The starting design is an antibody Fv modelled against the nucleoid-associated protein FRC53_08285 from Eubacteriaceae, whose sequence here may be just one domain. All structures and binding effects below are computed; none is measured.

Target: MGKMKRRAPRGGGKMNQKNMMKQLQKMQSEMAQAQANLEEQEVQGTAGGGAVTVTMDGAKRVKAVHIDPDVIDEDDIEMLEDLIVAAVNEAGTQVDALTSDQMGQLTQGINIPGLS

Starting design: VH: QVQLVQSGGEVKKPGASVKVSCKASGYTSDLDTDSWVRQAPGQGLEWMGWIRPISDRTNYEQKFQGRVTMTTDTSTGTAYMELRSLTSDDTAVYYCARNPNGLPPRERPYAMDVWGQGTTVTVSS VL: DIQLTQSPDSLAVSLGERATINCKSSQSLLNSVNPNRLLAWYQQKPGQPPKLLIYWASKRASGVPDRFSGSGSGTDFTLTISSLQAEDVAVYYCQQDSSRFITFGGGTKVDIK

Predicted structure:
Amino acid sequence: MGKMKRRAPRGGGKMNQKNMMKQLQKMQSEMAQAQANLEEQEVQGTAGGGAVTVTMDGAKRVKAVHIDPDVIDEDDIEMLEDLIVAAVNEAGTQVDALTSDQMGQLTQGINIPGLS
Amino acid sequence: QVQLVQSGGEVKKPGASVKVSCKASGYTSDLDTDSWVRQAPGQGLEWMGWIRPISDRTNYEQKFQGRVTMTTDTSTGTAYMELRSLTSDDTAVYYCARNPNGLPPRERPYAMDVWGQGTTVTVSS
Amino acid sequence: DIQLTQSPDSLAVSLGERATINCKSSQSLLNSVNPNRLLAWYQQKPGQPPKLLIYWASKRASGVPDRFSGSGSGTDFTLTISSLQAEDVAVYYCQQDSSRFITFGGGTKVDIK
Repeated sequence: MGKMKRRAPRGGGKMNQKNMMKQLQKMQSEMAQAQANLEEQEVQGTAGGGAVTVTMDGAKRVKAVHIDPDVIDEDDIEMLEDLIVAAVNEAGTQVDALTSDQMGQLTQGINIPGLS
Repeated sequence: QVQLVQSGGEVKKPGASVKVSCKASGYTSDLDTDSWVRQAPGQGLEWMGWIRPISDRTNYEQKFQGRVTMTTDTSTGTAYMELRSLTSDDTAVYYCARNPNGLPPRERPYAMDVWGQGTTVTVSS
Repeated sequence: DIQLTQSPDSLAVSLGERATINCKSSQSLLNSVNPNRLLAWYQQKPGQPPKLLIYWASKRASGVPDRFSGSGSGTDFTLTISSLQAEDVAVYYCQQDSSRFITFGGGTKVDIK
């Protein structure tokens, strides 16, 4: 069955379809902009109480690494390697949290008629 | 507040293997090092090796290289030490112990601040 | 590898008197990059796991009475119990972690004379 419940007959149905398409297009544009903004945002992950700090963007690219000189010991390079791994993993977790928060904010204000 | 609880004592025959577990409770860091130390009856402490959970990196004392395998299960906070090809010389109490390397560099004690209760392994024919 | 030699092997001290335990390292433990990576001391009572007493050569761990003190640098280190009490009867071990490998001293048994 078509949409006999609609108050706007066939012409009003086109108007309702046009309004729905405009809202969907606006939602797509807003989500594309949110994705672009997310990829430009940066977060930090740390390990060893700040001994290593990694800066990561929303696309999970490492942008910077800072190493406290106090952790640099040529007799224990393996510890520095593990600190970097831990800081990168923490930064990745912060990006995941950032992504979840951004998507939650976008979807709370959006109600898609006919789909809900 | 961290506690290390080890698996129960075991009696083994020469040539067998033993796998000792060590479960951490309380707050720990994957950057902390899990060391295994044994003590034969009437003898001193003998470091066997360590594992760091974040990377599964291990470092074994040369005497045990090839006979020991240390692993971790980070989802349960449990470390394991397996010693193979047992002889009567392996009769000892086996301890797990934590080095809190997750602390800031200037706060690290470079020492084992928490020890498990010990697991007695007896190797006899 | 770094070897640690403790002396004496055993020690009997009158209650309330001073006990002195020495630990000598085969190599200097001085580390200008990590100056806190020094010597630790443990106490072990019969049937119990070791307990950390001293780290960084001289820093008391939490809950350790102030009659325990550590000193030394380089290759020569000392644990002192200023006034021995009955509960201090134990074996004491020194330990180093100035490299990727951990080494213990042979232990010093402390008894009441």

Numbering runs sequentially along each chain. Binder residues are marked heavy or light, and unmarked residues are the target's.

The design sits against an acidic stretch of the target. Heavy R52 forms a salt bridge with D82, and heavy R57 with E78, E81 and D82, while heavy L31 and I54 cover the helical patch from D82 to A86. Heavy CDR-H3 reaches G49, A51, V71 and M79, and light CDR-L1 meets D73 and D76. Each round is compared with the reference, the best design up to that point.

## Round 1

Q: Would heavy L31V, I54V and P109I be a gain or a loss for binding?

A: A predicted gain, and this becomes the reference. In CDR-H1, heavy V31 keeps L83 but gives up D82 and A86. In CDR-H2, heavy V54 still covers D82, V85 and A86. Heavy 109 makes no lasting contact either way. Elsewhere, heavy G102 gains a backbone hydrogen bond with G49, and heavy R108 meets M79. Smaller side chains may let the loops settle closer, though no swap is isolated.

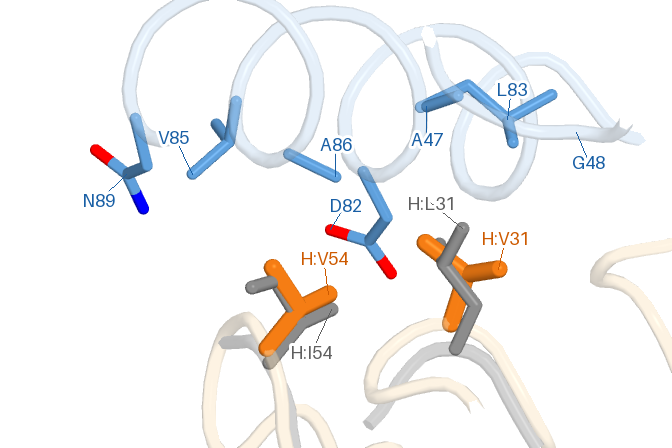
Heavy I54V and L31V near D82, L83, V85 and A86, with old side chains gray, new ones orange and target residues blue. In every panel, a dashed line is a polar contact in that particular model; the text follows the consensus of the predictions, so the two can differ.

## Round 2

Q: Would heavy R52K with R106I make a stronger or a weaker candidate?

A: Much weaker, the prediction suggests. Heavy R52 lies against M79 and pairs with D82, while heavy R106 touches D70. The variant cannot be placed reliably. Lysine keeps the charge but lacks arginine's broad hydrogen-bonding group, and isoleucine offers an aspartate no polar partner, so either could matter.

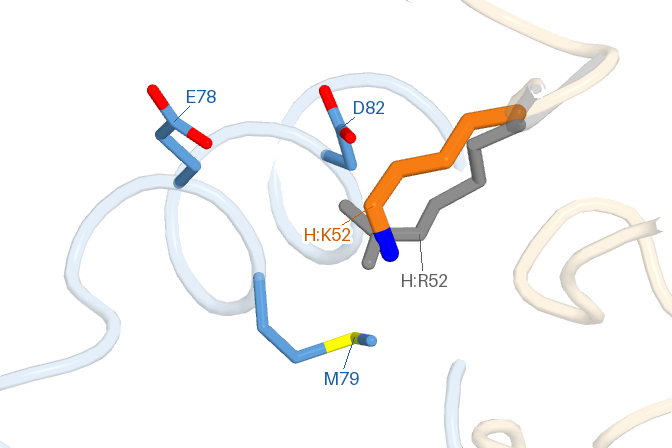
Heavy R52K near E78, M79 and D82, laid onto the earlier pose.

## Round 3

Q: I'm considering ordering heavy R57P and R106S with light R100K. Should it bind better or worse than the reference?

A: Far worse, by prediction, with no dependable pose. The swaps remove heavy R57's salt bridges to E78, E81 and D82, shorten heavy 106 beside D70, and alter light R100's pairing with E78. Losing positive charge against this acidic surface is a plausible cause.

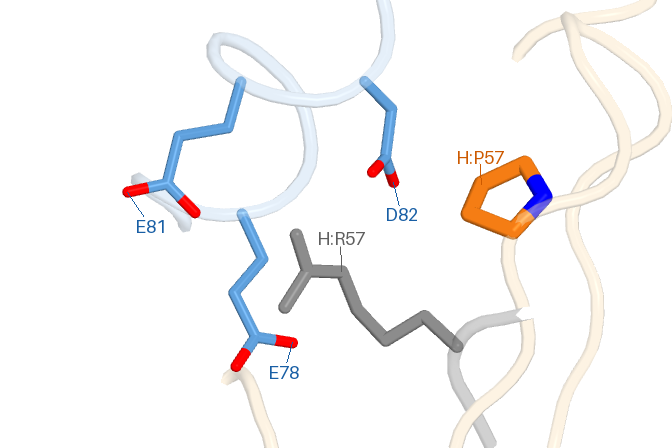
Heavy R57P near E78, E81 and D82.

## Round 4

Q: Is the effect of heavy V54K and S55T with light R100Q on affinity positive, negative or null?

A: Strongly negative, as computed, and the binding mode is uncertain. Lysine puts a long, charged chain where heavy V54 meets V85 and A86. Threonine adds a methyl where heavy S55 hydrogen-bonds to D82, and glutamine cannot reproduce light R100's salt bridge with E78. Any of these might contribute.

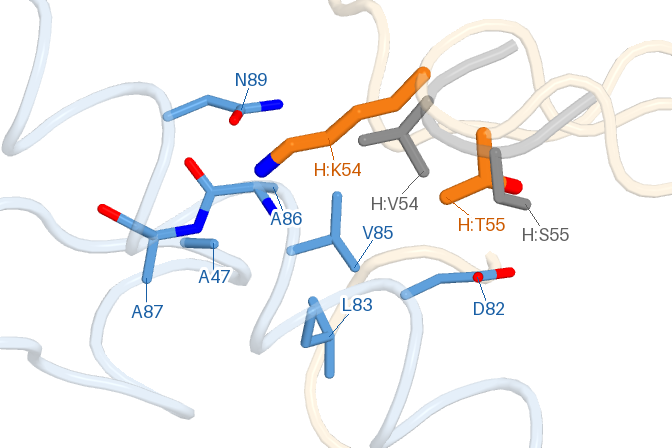
Heavy V54K and S55T near D82, V85 and A86, laid onto the earlier pose.

## Round 5

Q: Heavy V54K and P104R with light S99R: keep or toss?

A: Toss; predicted binding worsens sharply, and no convincing pose emerges. In the reference, heavy V54 rests on the helix, heavy P104 on G49 and light S99 on D76. All become long, positive residues, suggesting that charge alone is not enough where compact side chains sit.

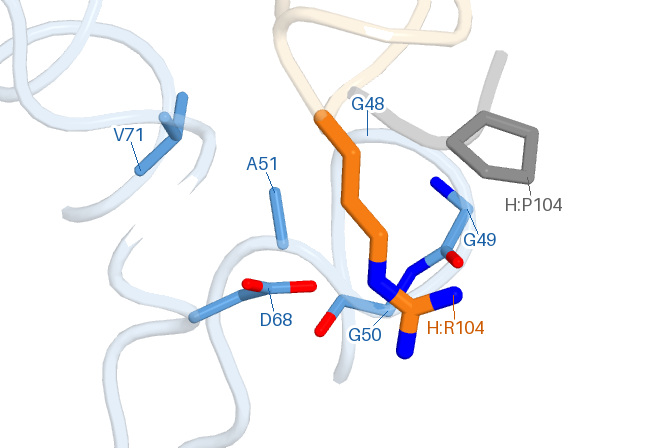
Heavy P104R near G49, A51 and D68, laid onto the earlier pose.

## Round 6

Q: Would heavy N101R and L103V be a gain or a loss?

A: A large predicted loss. In CDR-H3, heavy R101 retains the asparagine's M79 contact and adds a salt bridge to D76, while heavy V103 loses the leucine's faint touch on G48 and G49. Heavy R52 moves from M79 toward D76 and E78, and heavy G102's bond with G49 disappears. This rearrangement may cost more than the new salt bridges return.

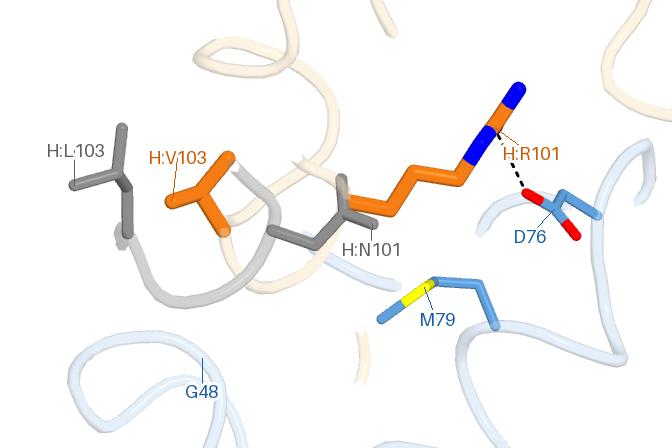
Heavy N101R and L103V near G48, D76 and M79.

## Round 7

Q: Would heavy G102L with R108K be a stronger or a weaker candidate?

A: Weaker, it seems from the model. Heavy L102 trades the glycine's backbone bond with G49 for greasy contacts with V71, M79 and L83. Heavy K108 preserves the arginine's contacts with D76 and M79. The binder shifts, and heavy R52 and R57 lose interactions with D82, perhaps because the leucine needs extra room.

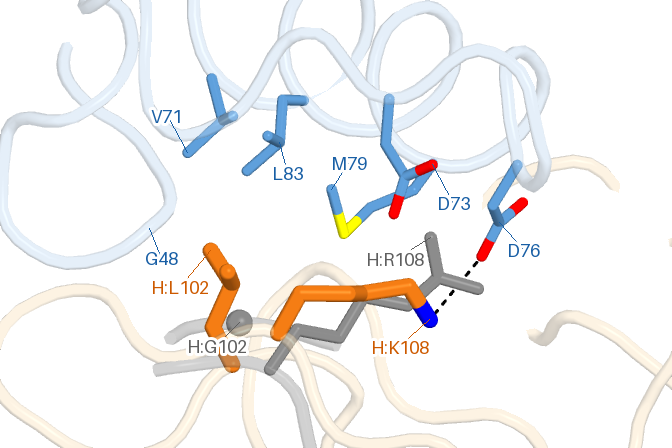
Heavy R108K and G102L near V71, D76, M79 and L83, with the old binder laid onto the new pose.

## Round 8

Q: If I order heavy W50N and S55Y with light R100K, should I expect better or worse binding?

A: Expect much worse; the model finds no trustworthy placement. Heavy W50 only grazes E78, but may support the neighbouring loops. Tyrosine is probably bulky for heavy S55's place beside D82, and lysine may pair with E78 differently from light R100. These effects cannot be separated.

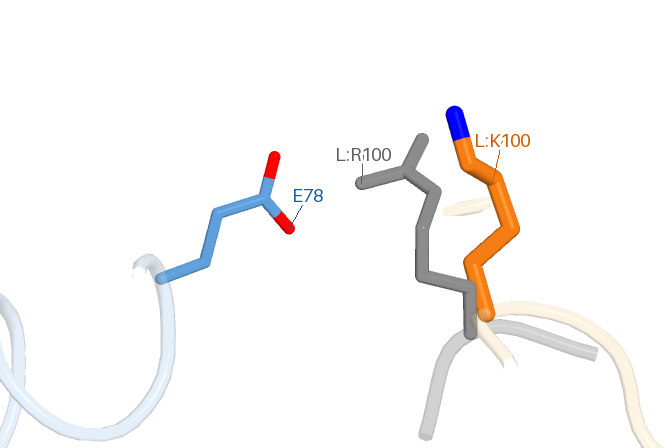
Light R100K near E78, laid onto the earlier pose.

## Round 9

Q: Is the effect of heavy L103F with light S99G positive, negative or null?

A: Strongly negative for predicted affinity, with the pose unresolved. Heavy L103 only brushes G48 and G49, and light S99 touches D76. Glycine could loosen CDR-L3, but these modest contacts do not explain so large a drop.

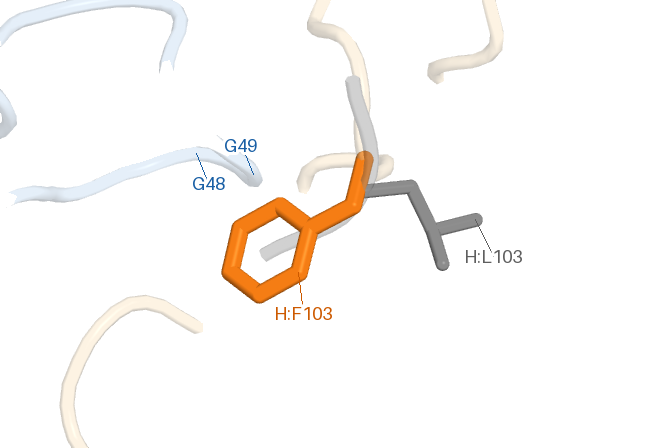
Heavy L103F near G48 and G49.

## Round 10

Q: Heavy L103K with light N31S: keep or toss?

A: Keep; predicted binding improves, and both swaps enter the reference. Where leucine scarcely reached the target, heavy K103 lies along A51, forms a salt bridge with D68 and makes a backbone hydrogen bond with G48. Light 31 has no stable contact before or after. Heavy R52 switches from D82 to D76, heavy Y110 bonds to D73, and heavy G102 releases G49. The lysine's reach and charge offer the likeliest explanation, though it is not tested alone.

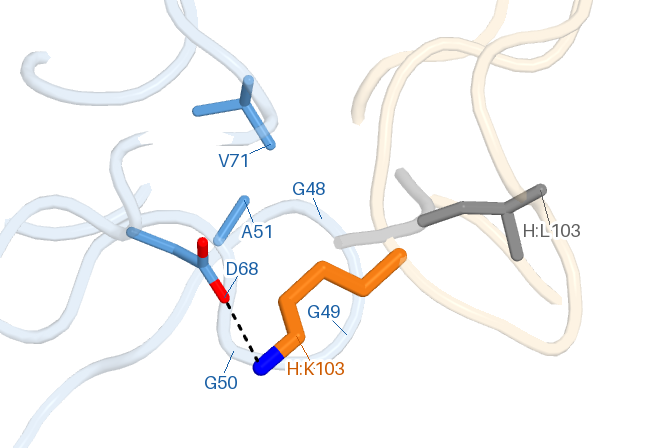
Heavy L103K near G48, A51 and D68, with the old binder laid onto the new pose.

## Round 11

Q: Would heavy V54I and K103A be a gain or a loss?

A: A large loss, as modelled. Heavy A103 gives up the lysine's contacts with G48, A51 and D68, and heavy I54 touches A86 instead of D82 and V85. The pose moves, and heavy R108 loses D76. This fits an anchoring role for the lysine, though the larger isoleucine may contribute.

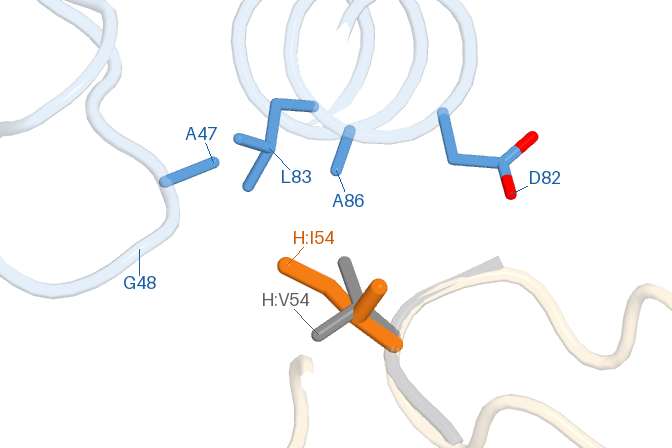
Heavy V54I near D82, L83 and A86, with the old binder laid onto the new pose.

## Round 12

Q: Would heavy V31L and K103L with light V33E be a stronger or a weaker candidate?

A: Far weaker, by computation. Heavy L31 keeps L83 but exchanges M79 for G48, and heavy L103 holds none of the lysine's contacts. Light E33 loses the valine's contact with E74, plausibly through charge repulsion. Again the binder shifts and heavy R108 parts from D76.

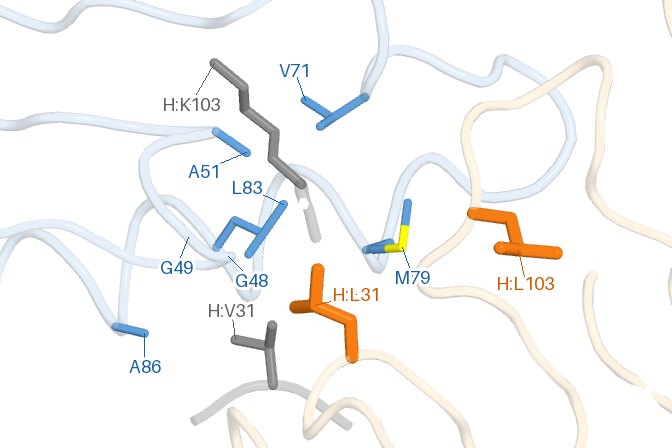
Heavy V31L and K103L near G48, A51, M79 and L83.

## Round 13

Q: I'm weighing an order of heavy N101Y with R108F. Better or worse than the reference?

A: Much worse; predicted binding drops. Heavy 101 still touches M79, but heavy F108 loses the salt bridge with D76 and finds no steady partner. As the pose changes, heavy K103 loses its bond to G48 and its close fit against D68. An uncharged ring seems a poor match for D76.

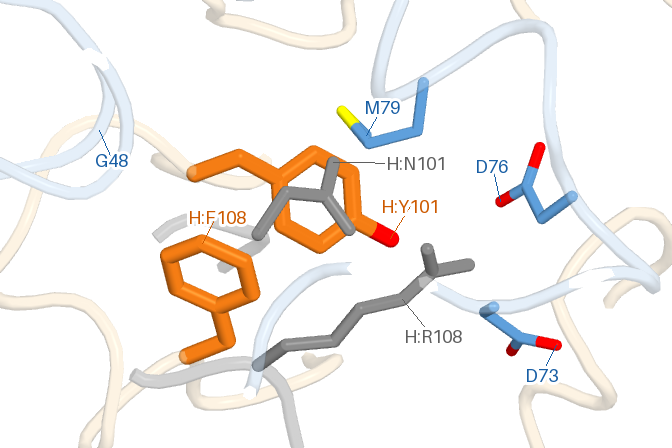
Heavy N101Y and R108F near D73, D76 and M79.

## Round 14

Q: Is the effect of heavy R57F, R108Y and Y110F positive, negative or null?

A: Strongly negative in the model, which settles on no reliable pose. The swaps strip away heavy R57's charge at E81 and D82, heavy R108's charge at D76, and the hydroxyl of heavy Y110, which bonds to D73. The acidic surface is probably left short of partners.

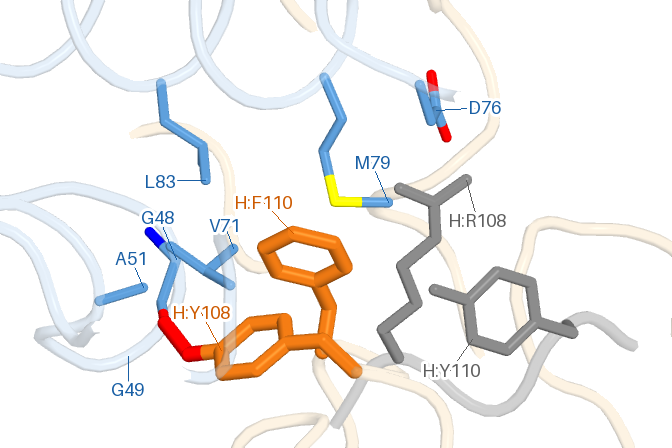
Heavy R108Y and Y110F near V71, D76 and M79.

## Round 15

Q: Heavy R108Y with light V33E: keep or toss?

A: Toss; computed binding worsens greatly. Heavy Y108 touches M79 in place of the salt bridge with D76. Light E33 replaces a valine resting on E74 and brings negative charge close to D73. Lost attraction and added repulsion may both count.

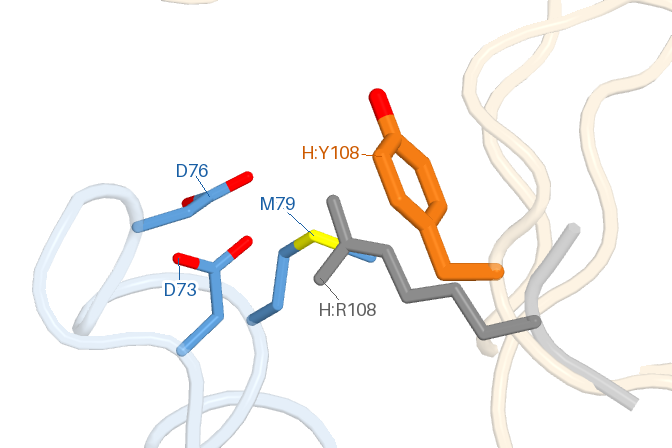
Heavy R108Y near D73, D76 and M79.

## The overall best design

The best design comes from round 10 and carries heavy L31V, I54V, L103K and P109I with light N31S. It is predicted to bind better than the start, with moderate confidence in its interface.

Final design: VH: QVQLVQSGGEVKKPGASVKVSCKASGYTSDVDTDSWVRQAPGQGLEWMGWIRPVSDRTNYEQKFQGRVTMTTDTSTGTAYMELRSLTSDDTAVYYCARNPNGKPPRERIYAMDVWGQGTTVTVSS VL: DIQLTQSPDSLAVSLGERATINCKSSQSLLSSVNPNRLLAWYQQKPGQPPKLLIYWASKRASGVPDRFSGSGSGTDFTLTISSLQAEDVAVYYCQQDSSRFITFGGGTKVDIK

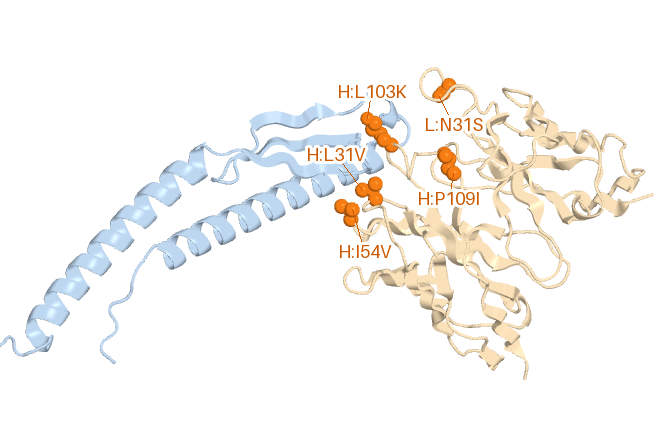
The final complex, with the target pale blue, the binder pale orange and side chains that differ from the start as orange spheres.

## What this target wants

The predictions favor well-placed positive side chains: heavy K103 at D68, heavy R52 and R108 at D76, and heavy R57 at E81 and D82, with light R100 also resting against D76. Hydrogen bonds come from heavy S55 to D82, heavy D30 to the G48 backbone, and heavy Y110 and light N34 to D73. Compact residues suit the helix, with heavy V31 on M79 and L83, heavy V54 on D82 and V85, and heavy N101 on M79.

They disfavor replacing the interface arginines, especially with uncharged residues, adding bulk at heavy 54, 55, 101 or 102, and placing an acid at light 33. Because every round combines swaps, these preferences are inferences from the overall pattern.